The target was the lasso peptide biosynthesis B2 protein from Corynebacterium cystitidis. Its site combined a largely hydrophobic stretch of strands and loops with neighboring helices and several positively charged side chains.

Target sequence: MSSFRMFIPRFDFKSHYTSIPAVLLARLLALLPPKFLEVLMRMLSAGTGEIGNKDLEEIHSKVTSCAPRLAGWRGCLPRSIAICLIARGKGCWPDRWAAGARFEAPFAAHAWVENRGEVIAENCGYSAYVPLLTADRGR

The starting design was a helical minibinder of 64 residues: MSFFDIYKKKFKEIAKKNGSPKVDKAAKNIIEYADKKEEEIDDIEDIIELRFSFEIGIEYVKRQ

Co-folded model of the target and the binder:
């Protein structure tokens, strides 16, 4: 009994409950046309404070634990939106939410979160990705 | 006309209309991506991801 609990990453019921609604909303927002999504994300970024990289990495882990389907490359858009929604619920926003693409062959689109000069918990920090949609932390 | 054919046609038309080397190269690369994904597609969630990818591509060429 106790060993099961010690082998499970720290599970926070409060954090889990806030992650589920954010993931569900993020999946719906991911269906929006890109321009509408960008406008909405920019509106949500208003009036927010800074957040640390460790906090963003923790949010990323909680999102992917709550919805393992969002852990892979295919889940990047709803995952990035969910991270921002959870941060917004804490009154915070990363330095940038972005979506864009690599236009060299092979083409690939991606969505990600940047903070303090880093791409948070993504394997897409390469300079080859051009940000086309952005929502930066602002007032 | 298939989902893939609609987007491939759109990128071909954009490249013809705007004619820049950057747009031509991007359109070619996106069309190759579409051809590859058409062979690999497995379910409806792939379509949702692909729609996002194609719409991002359209946004890029609009800004050129």
């Amino acid at each position: 009994m106790s060993s099961f609990r010690m082998f499970i990453p720290r599970f926070d019921f409060k954090s889990h409950y806030t992650s589920i609604p954010a993931v569900l909303l993020a999946r719906l927002l991911a269906l929006l046309p890109p321009k509408f999504l960008e406008v909405l994300m920019r509106m949500l970024s208003a009036g927010t404070g800074e957040i640390g990289n460790k906090d963003l990495e923790e949010i990323h882990s909680k999102v992917t634990s709550c919805a393992p389907r969002l852990a892979g490359w295919r889940g990047c858009l709803p995952r990035s939106i969910a991270i921002c929604l959870i941060a917004r619920g804490k009154g915070c926003w990363p330095d940038r939410w972005a979506a864009g693409a690599r236009f060299e062959a092979p083409f690939a689109a991606h969505a990600w979160v940047e903070n303090r000069g880093e791409v948070i918990a993504e394997n897409c920090g390469y300079s080859a990705y051009v940000p086309l949609l952005t929502a930066d932390r602002g007032r | 006309m298939s989902f893939f054919d609609i987007y491939k046609k759109k990128f071909k038309e954009i490249a013809k209309k705007n004619g820049s080397p950057k747009v031509d190269k991007a359109a070619k690369n996106i069309i190759e991506y579409a051809d590859k994904k058409e062979e690999e597609i497995d379910d409806i969630e792939d379509i949702i991801e692909l729609r996002f990818s194609f719409e991002i591509g359209i946004e890029y060429v609009k800004r050129q």

All structures and binding effects described here were computed, not measured. Each trial mutated the working design, meaning the best binder so far, and was compared with it.

Trial 1, p.Glu45Asn + p.Gly57Pro, underperformed in silico. Binder Glu45 had formed salt bridges with target Arg27 and Arg69, which neutral asparagine could not keep. The proline reached target Phe103 and Phe107 but may have strained the binder's third helix, since it cannot donate a backbone hydrogen bond.

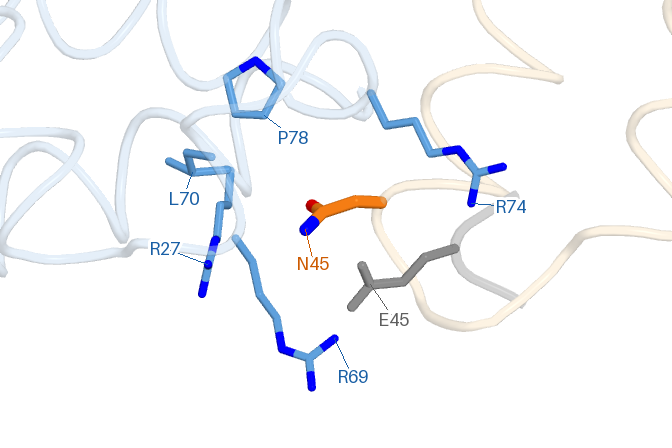
The p.Glu45Asn mutation, with the old side chain in gray, the new one in orange, and target residues including Arg27 and Arg69 in blue. In every panel, a dashed line is a polar contact in that particular model; the description keeps to bonds found in a majority of the models.

Trial 2, p.Tyr33Phe + p.Asp43Thr + p.Tyr60Leu, was predicted to stabilize the complex and became the working design. Binder Leu60 kept tyrosine's contacts with target Phe103 and Leu132 and added Phe107. On the binder, Phe33 still lay against that last ring, while Thr43 made no lasting contact. Shedding two tyrosine hydroxyls may have suited this oily patch.

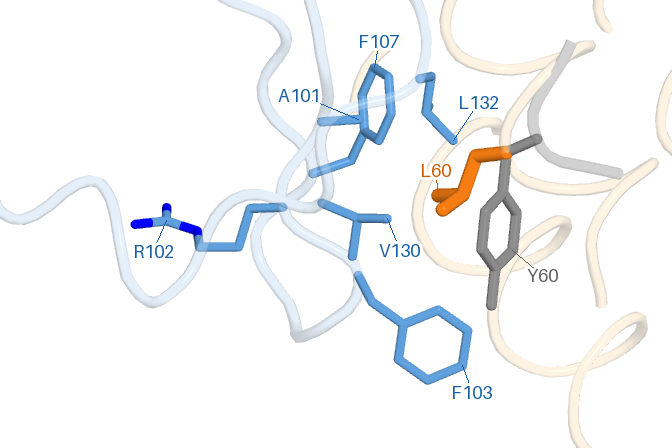
The p.Tyr60Leu mutation beside target Phe103, Phe107 and Leu132.

In trial 3, p.Lys22Ala + p.Ala26Tyr made the design far less likely to bind, by the model. Both original residues had rested against target Phe103. The tyrosine hydrogen-bonded to its backbone, but binder Asn29 lost its own bond there, and binder Lys25 lost a salt bridge to target Glu104. The bulky ring may have shifted the second helix against this loop.

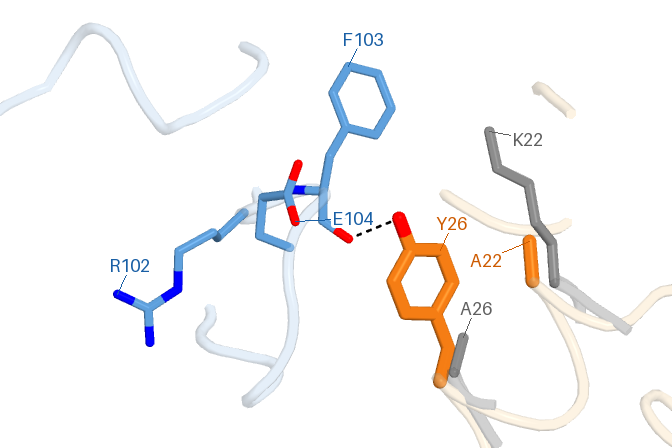
The p.Lys22Ala + p.Ala26Tyr pair near target Phe103 and Glu104, with the old binder laid onto the new pose.

Trial 4, p.Phe33Tyr + p.Glu45Arg + p.Glu59Leu + p.Arg63Asp, performed about the same in silico and was not kept. Binder Leu59 found target Leu132 and Leu133. Meanwhile, binder Arg45 gave up the salt bridge to target Arg27 and sat near the like charge of Arg74, and binder Asp63 lacked arginine's bond to the target's Leu132 backbone. Gains and losses may have canceled.

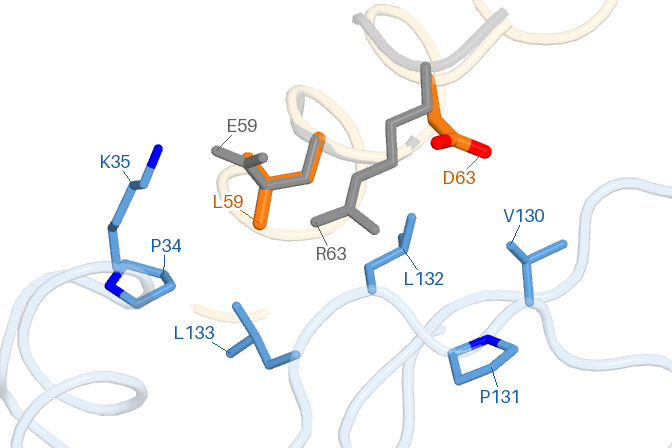
The p.Glu59Leu + p.Arg63Asp pair near target Lys35, Leu132 and Leu133.

Trial 5, p.Ile30Arg + p.Glu45Lys + p.Leu60His, was expected to hurt greatly. The binder could no longer be placed reliably, so its new contacts were unknown. Its Ile30 and Leu60 had both touched target Phe107, and polar replacements plausibly spoiled that hydrophobic cluster. The lysine also reversed a charge that had paired with target Arg27.

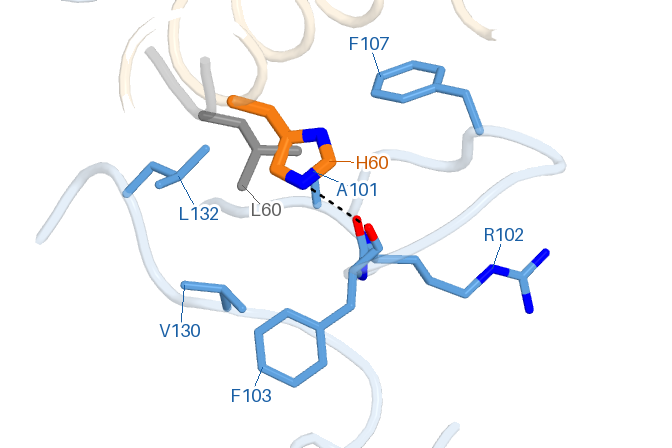
The p.Leu60His mutation with target Phe103, Phe107 and Leu132.

Trial 6, p.Arg51Gln + p.Ile56Gln, was predicted to destabilize the complex severely, again leaving no trustworthy arrangement. Binder Arg51 had bonded to the backbone of target Leu31, and binder Ile56 had nestled against target Gly100, Ala101, Ala109 and Leu133. Burying a polar amide on that nonpolar surface was a likely cost.

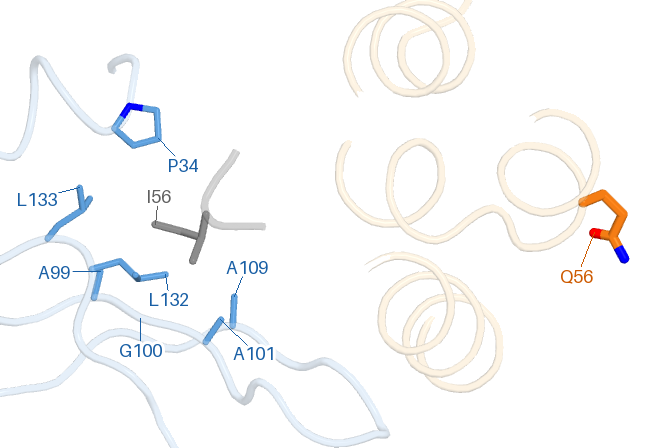
The p.Ile56Gln variant laid onto the earlier design's pose, near target Gly100, Ala101, Ala109 and Leu133.

In trial 7, p.Ser2Pro + p.Glu55Asn + p.Arg63Ser underperformed badly in silico. Binder position 2 stayed off the interface, and position 55 still met target Pro34. The clearest change was at binder position 63, where the short serine lost arginine's backbone bond to target Leu132 and most of its packing, though that hardly explained so large a drop.

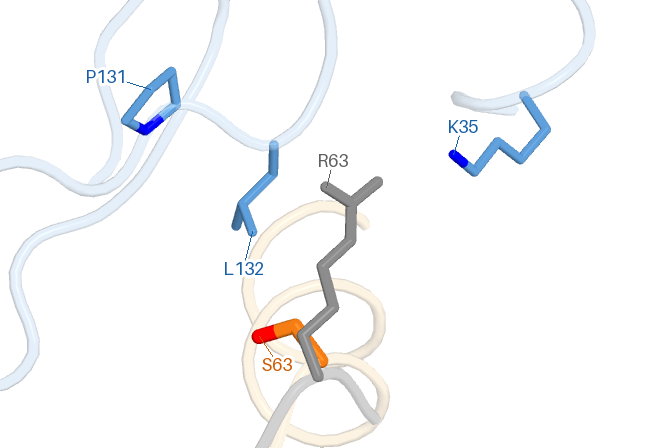
The p.Arg63Ser mutation beside target Lys35, Pro131 and Leu132.

Trial 8, p.Asn18Ser + p.Asn29Asp + p.Lys37Glu + p.Glu49Tyr, was more likely to bind, by the model, and was carried forward. Binder Glu37 turned repulsion from target Arg74 into a salt bridge. Where binder Glu49 had leaned only on that arginine, tyrosine also met target Trp73, Cys76 and Ala109, hydrogen-bonding to Trp73 and the Ala109 backbone. These gains apparently outweighed lost contacts with target Phe103 and Glu104.

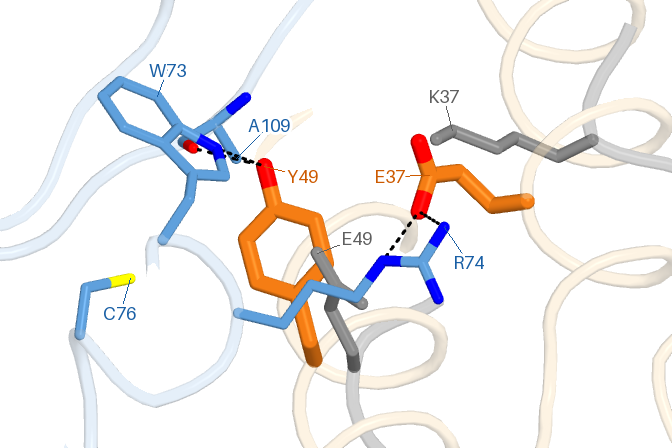
The p.Lys37Glu + p.Glu49Tyr pair with target Trp73, Arg74, Cys76 and Ala109.

Trial 9, p.Ser2Pro + p.Glu45Asp, left predicted binding essentially unchanged, so the working design stayed. The binder's shorter Asp45 kept the salt bridge to target Arg27 while losing its packing against Arg69 and Leu70, suggesting that this packing was dispensable. The proline did not engage the target.

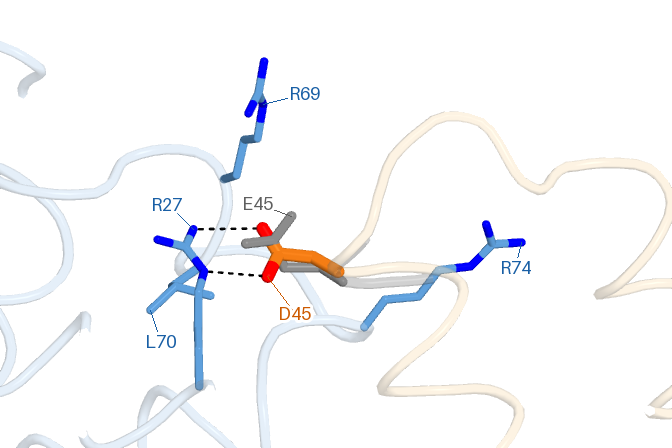
The p.Glu45Asp mutation near target Arg27, Arg69 and Leu70.

Trial 10, p.Lys36Arg + p.Glu55Gln + p.Glu59Ile, was expected neither to help nor to hurt. Binder Ile59 exchanged a salt bridge with target Lys35 for nonpolar contact with Pro34, perhaps an even trade. Binder Gln55 stayed against the same proline, and binder Arg36 only grazed the target.

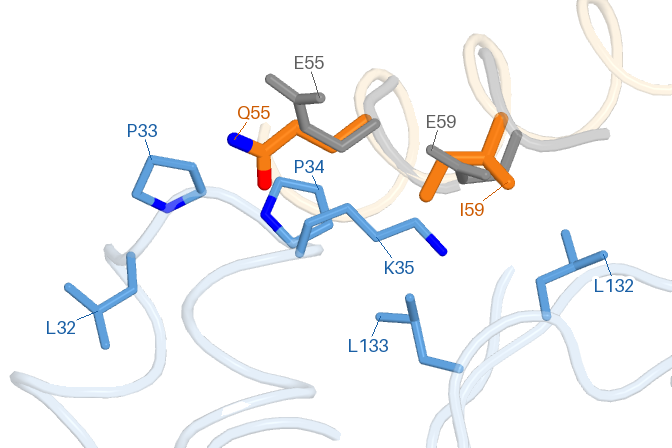
The p.Glu55Gln + p.Glu59Ile pair beside target Pro34, Lys35 and Leu132.

In trial 11, p.Asp29Asn + p.Glu45Asp + p.Phe52Met + p.Ser53His was predicted to destabilize the complex. Binder Phe52 had spanned target Leu77, Ala99, Ala109, His110 and Ala111, whereas methionine reached only Cys76, Leu77 and Ala109. Binder His53 added packing and a bond to the target's Ala109 backbone, but this may not have repaid the loss of a broad, rigid ring.

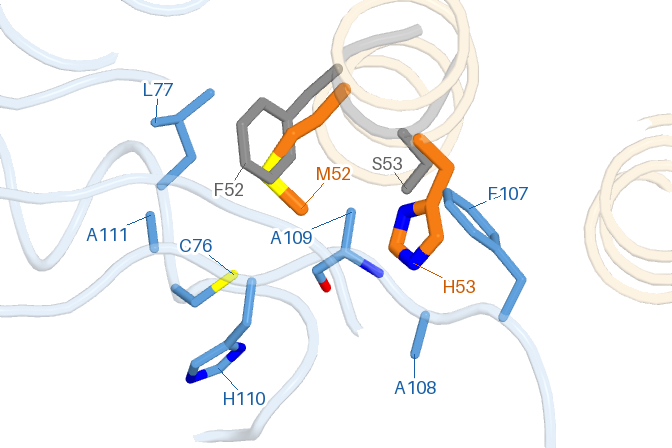
The p.Phe52Met + p.Ser53His pair among target Leu77, Phe107, Ala109 and His110.

Trial 12, p.Glu40Arg + p.Arg51Asp, was about as likely to bind as the working design, by the model. Binder Arg40 lay against target Arg74 despite their like charges, and binder Asp51 dropped the bond to the target's Leu31 backbone. That bond seemed optional, pointing to p.Ile56Gln as the likelier problem in trial 6.

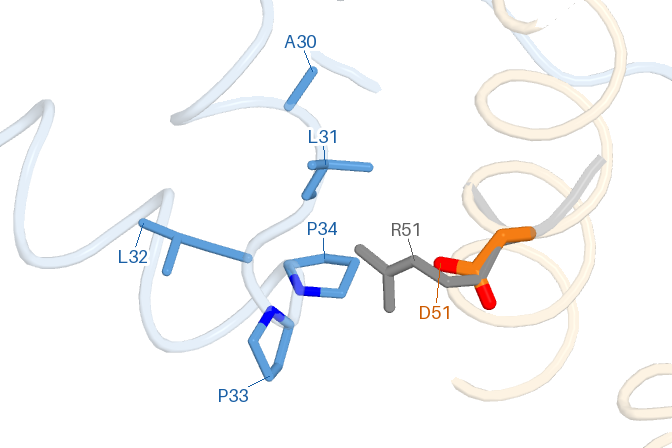
The p.Arg51Asp mutation near target Leu31 and its neighbors.

Trial 13, p.Phe33Met + p.Leu60Val, was expected to hurt. Binder Phe33 had covered target Phe107 and Ala108, but methionine held neither. The smaller binder Val60 touched target Phe103 instead of Phe107. Both mutations thus withdrew packing from the same ring, a plausible reason for the decline.

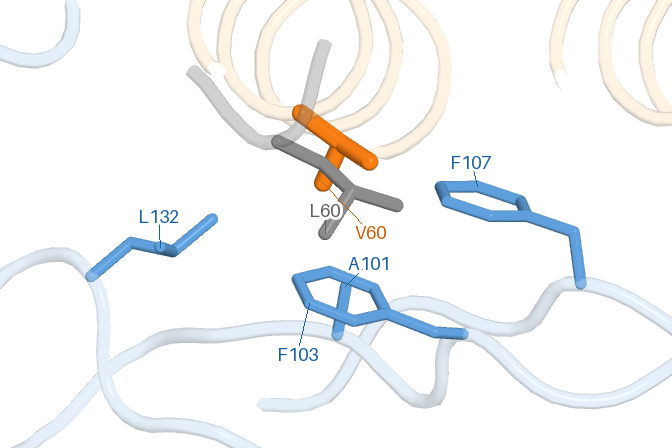
The p.Leu60Val mutation with target Phe103, Phe107 and Leu132.

With p.Glu40Asp + p.Arg51Phe, trial 14 underperformed in silico. Binder Asp40 lost a backbone hydrogen bond with target Arg74, and binder Phe51 found no steady partner. Both positions had tolerated change in trial 12, so the cost may have come from an exposed hydrophobic ring, or from binder Ile48 and Glu59 slipping off target Leu31 and Leu132.

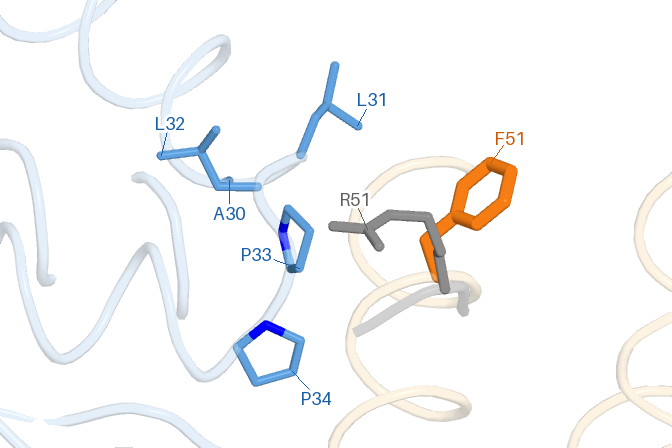
The p.Arg51Phe mutation beside target Ala30 through Pro34.

Trial 15, p.Phe11Tyr + p.Glu45Asp + p.Glu59Ile, made no clear difference to predicted stability. Binder Tyr11 sat outside the interface, binder Asp45 still paired with target Arg27, and binder Ile59 again traded target Lys35 for Pro34, echoing trials 9 and 10.

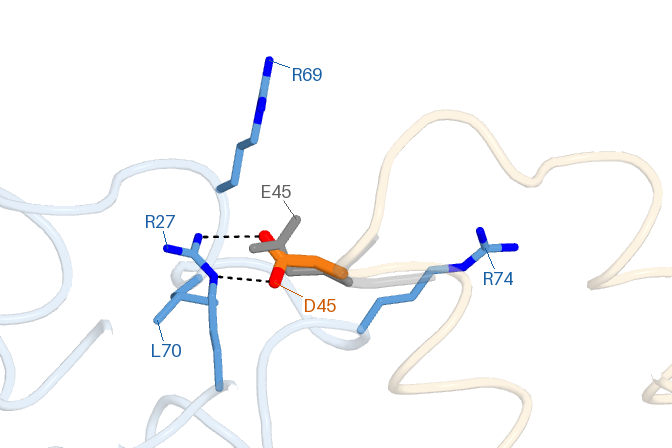
The p.Glu45Asp mutation with target Arg27, Arg69, Leu70 and Arg74.

Trial 16, p.Lys12Leu + p.Glu45Asp + p.Ile48Thr + p.Glu59Ile, was less likely to bind, by the model. The binder had tolerated Asp45 and Ile59 before, and its Leu12 made no lasting target contact. Suspicion therefore fell on binder Thr48, smaller and more polar than isoleucine, which met target Ala30 instead of Leu31.

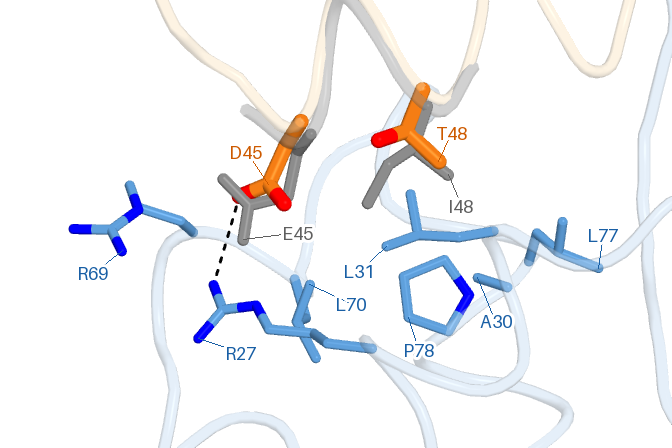
The p.Glu45Asp + p.Ile48Thr pair near target Arg27, Ala30 and Leu31.

In trial 17, p.Phe4Val + p.Ile41Ala outperformed the working design in silico and replaced it. Neither new side chain held the target, and binder Ile41 had only brushed target Arg74, so direct contacts did not explain the gain. Elsewhere, binder Asp29 settled against target Pro106 and Phe107, but that had also happened in trials 9 and 10 without benefit.

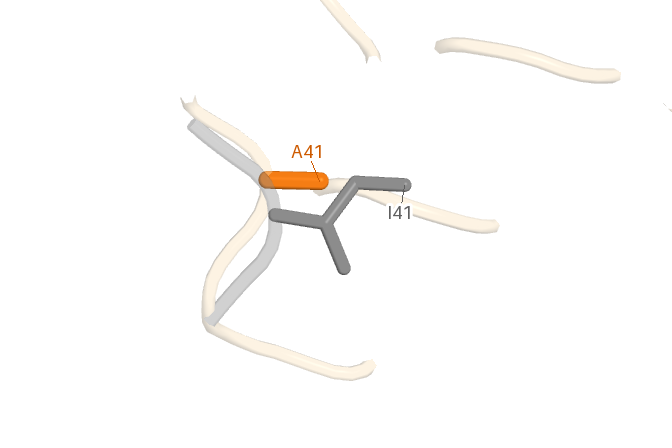
The p.Ile41Ala mutation, with no target residue close enough to draw.

Trial 18, p.Tyr49Leu + p.Arg63Met, was predicted to destabilize the complex. Binder Leu49 kept only the contact with target Arg74, losing tyrosine's hydrogen bonds and wider packing. Binder Met63 still touched target Leu132 but no longer bonded to its backbone. Hydrophobic bulk alone seemed insufficient at one or both positions.

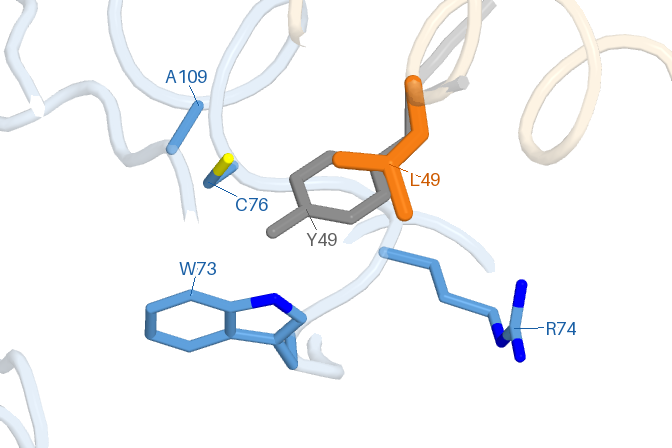
The p.Tyr49Leu mutation beside target Trp73, Arg74, Cys76 and Ala109.

The best design overall came from trial 17 and was far more likely to bind than the start, by the model. It carried p.Phe4Val + p.Asn18Ser + p.Asn29Asp + p.Tyr33Phe + p.Lys37Glu + p.Ile41Ala + p.Asp43Thr + p.Glu49Tyr + p.Tyr60Leu, and its interface was predicted with confidence.

Final sequence: MSFVDIYKKKFKEIAKKSGSPKVDKAAKDIIEFADKEEEEADTIEDIIYLRFSFEIGIELVKRQ

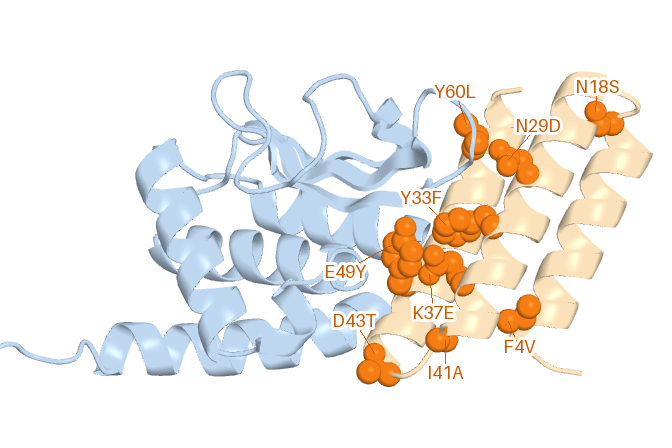
The final complex, with the target in pale blue, the binder in pale orange, and side chains that differ from the start as orange spheres.

The predictions favored a hydrophobic face on the binder's third helix, although mutations always came in groups, so each residue's role remained an inference. That face placed binder Ile48 on target Leu31, with the binder's aromatic Phe52 and branched Ile56 over the alanine-rich strands. Beside it, binder Ile30, Phe33 and Leu60 supplied nonpolar cover for target Phe107.

Around this core, the favored designs had a hydrogen-bonding aromatic, binder Tyr49, reaching target Trp73 and the Ala109 backbone, and an acid, binder Glu37, facing target Arg74. They also kept binder Glu45 against target Arg27 and binder Arg63 against the target's Leu132 backbone, though one combination replaced both without a net cost. Binder position 59 accepted either acidic or aliphatic side chains.

The predictions disfavored combinations that put polar residues into the hydrophobic patches, removed the rings at binder positions 33, 49 or 52, added bulky aromatics at positions 26 or 51, or placed a proline within the third helix.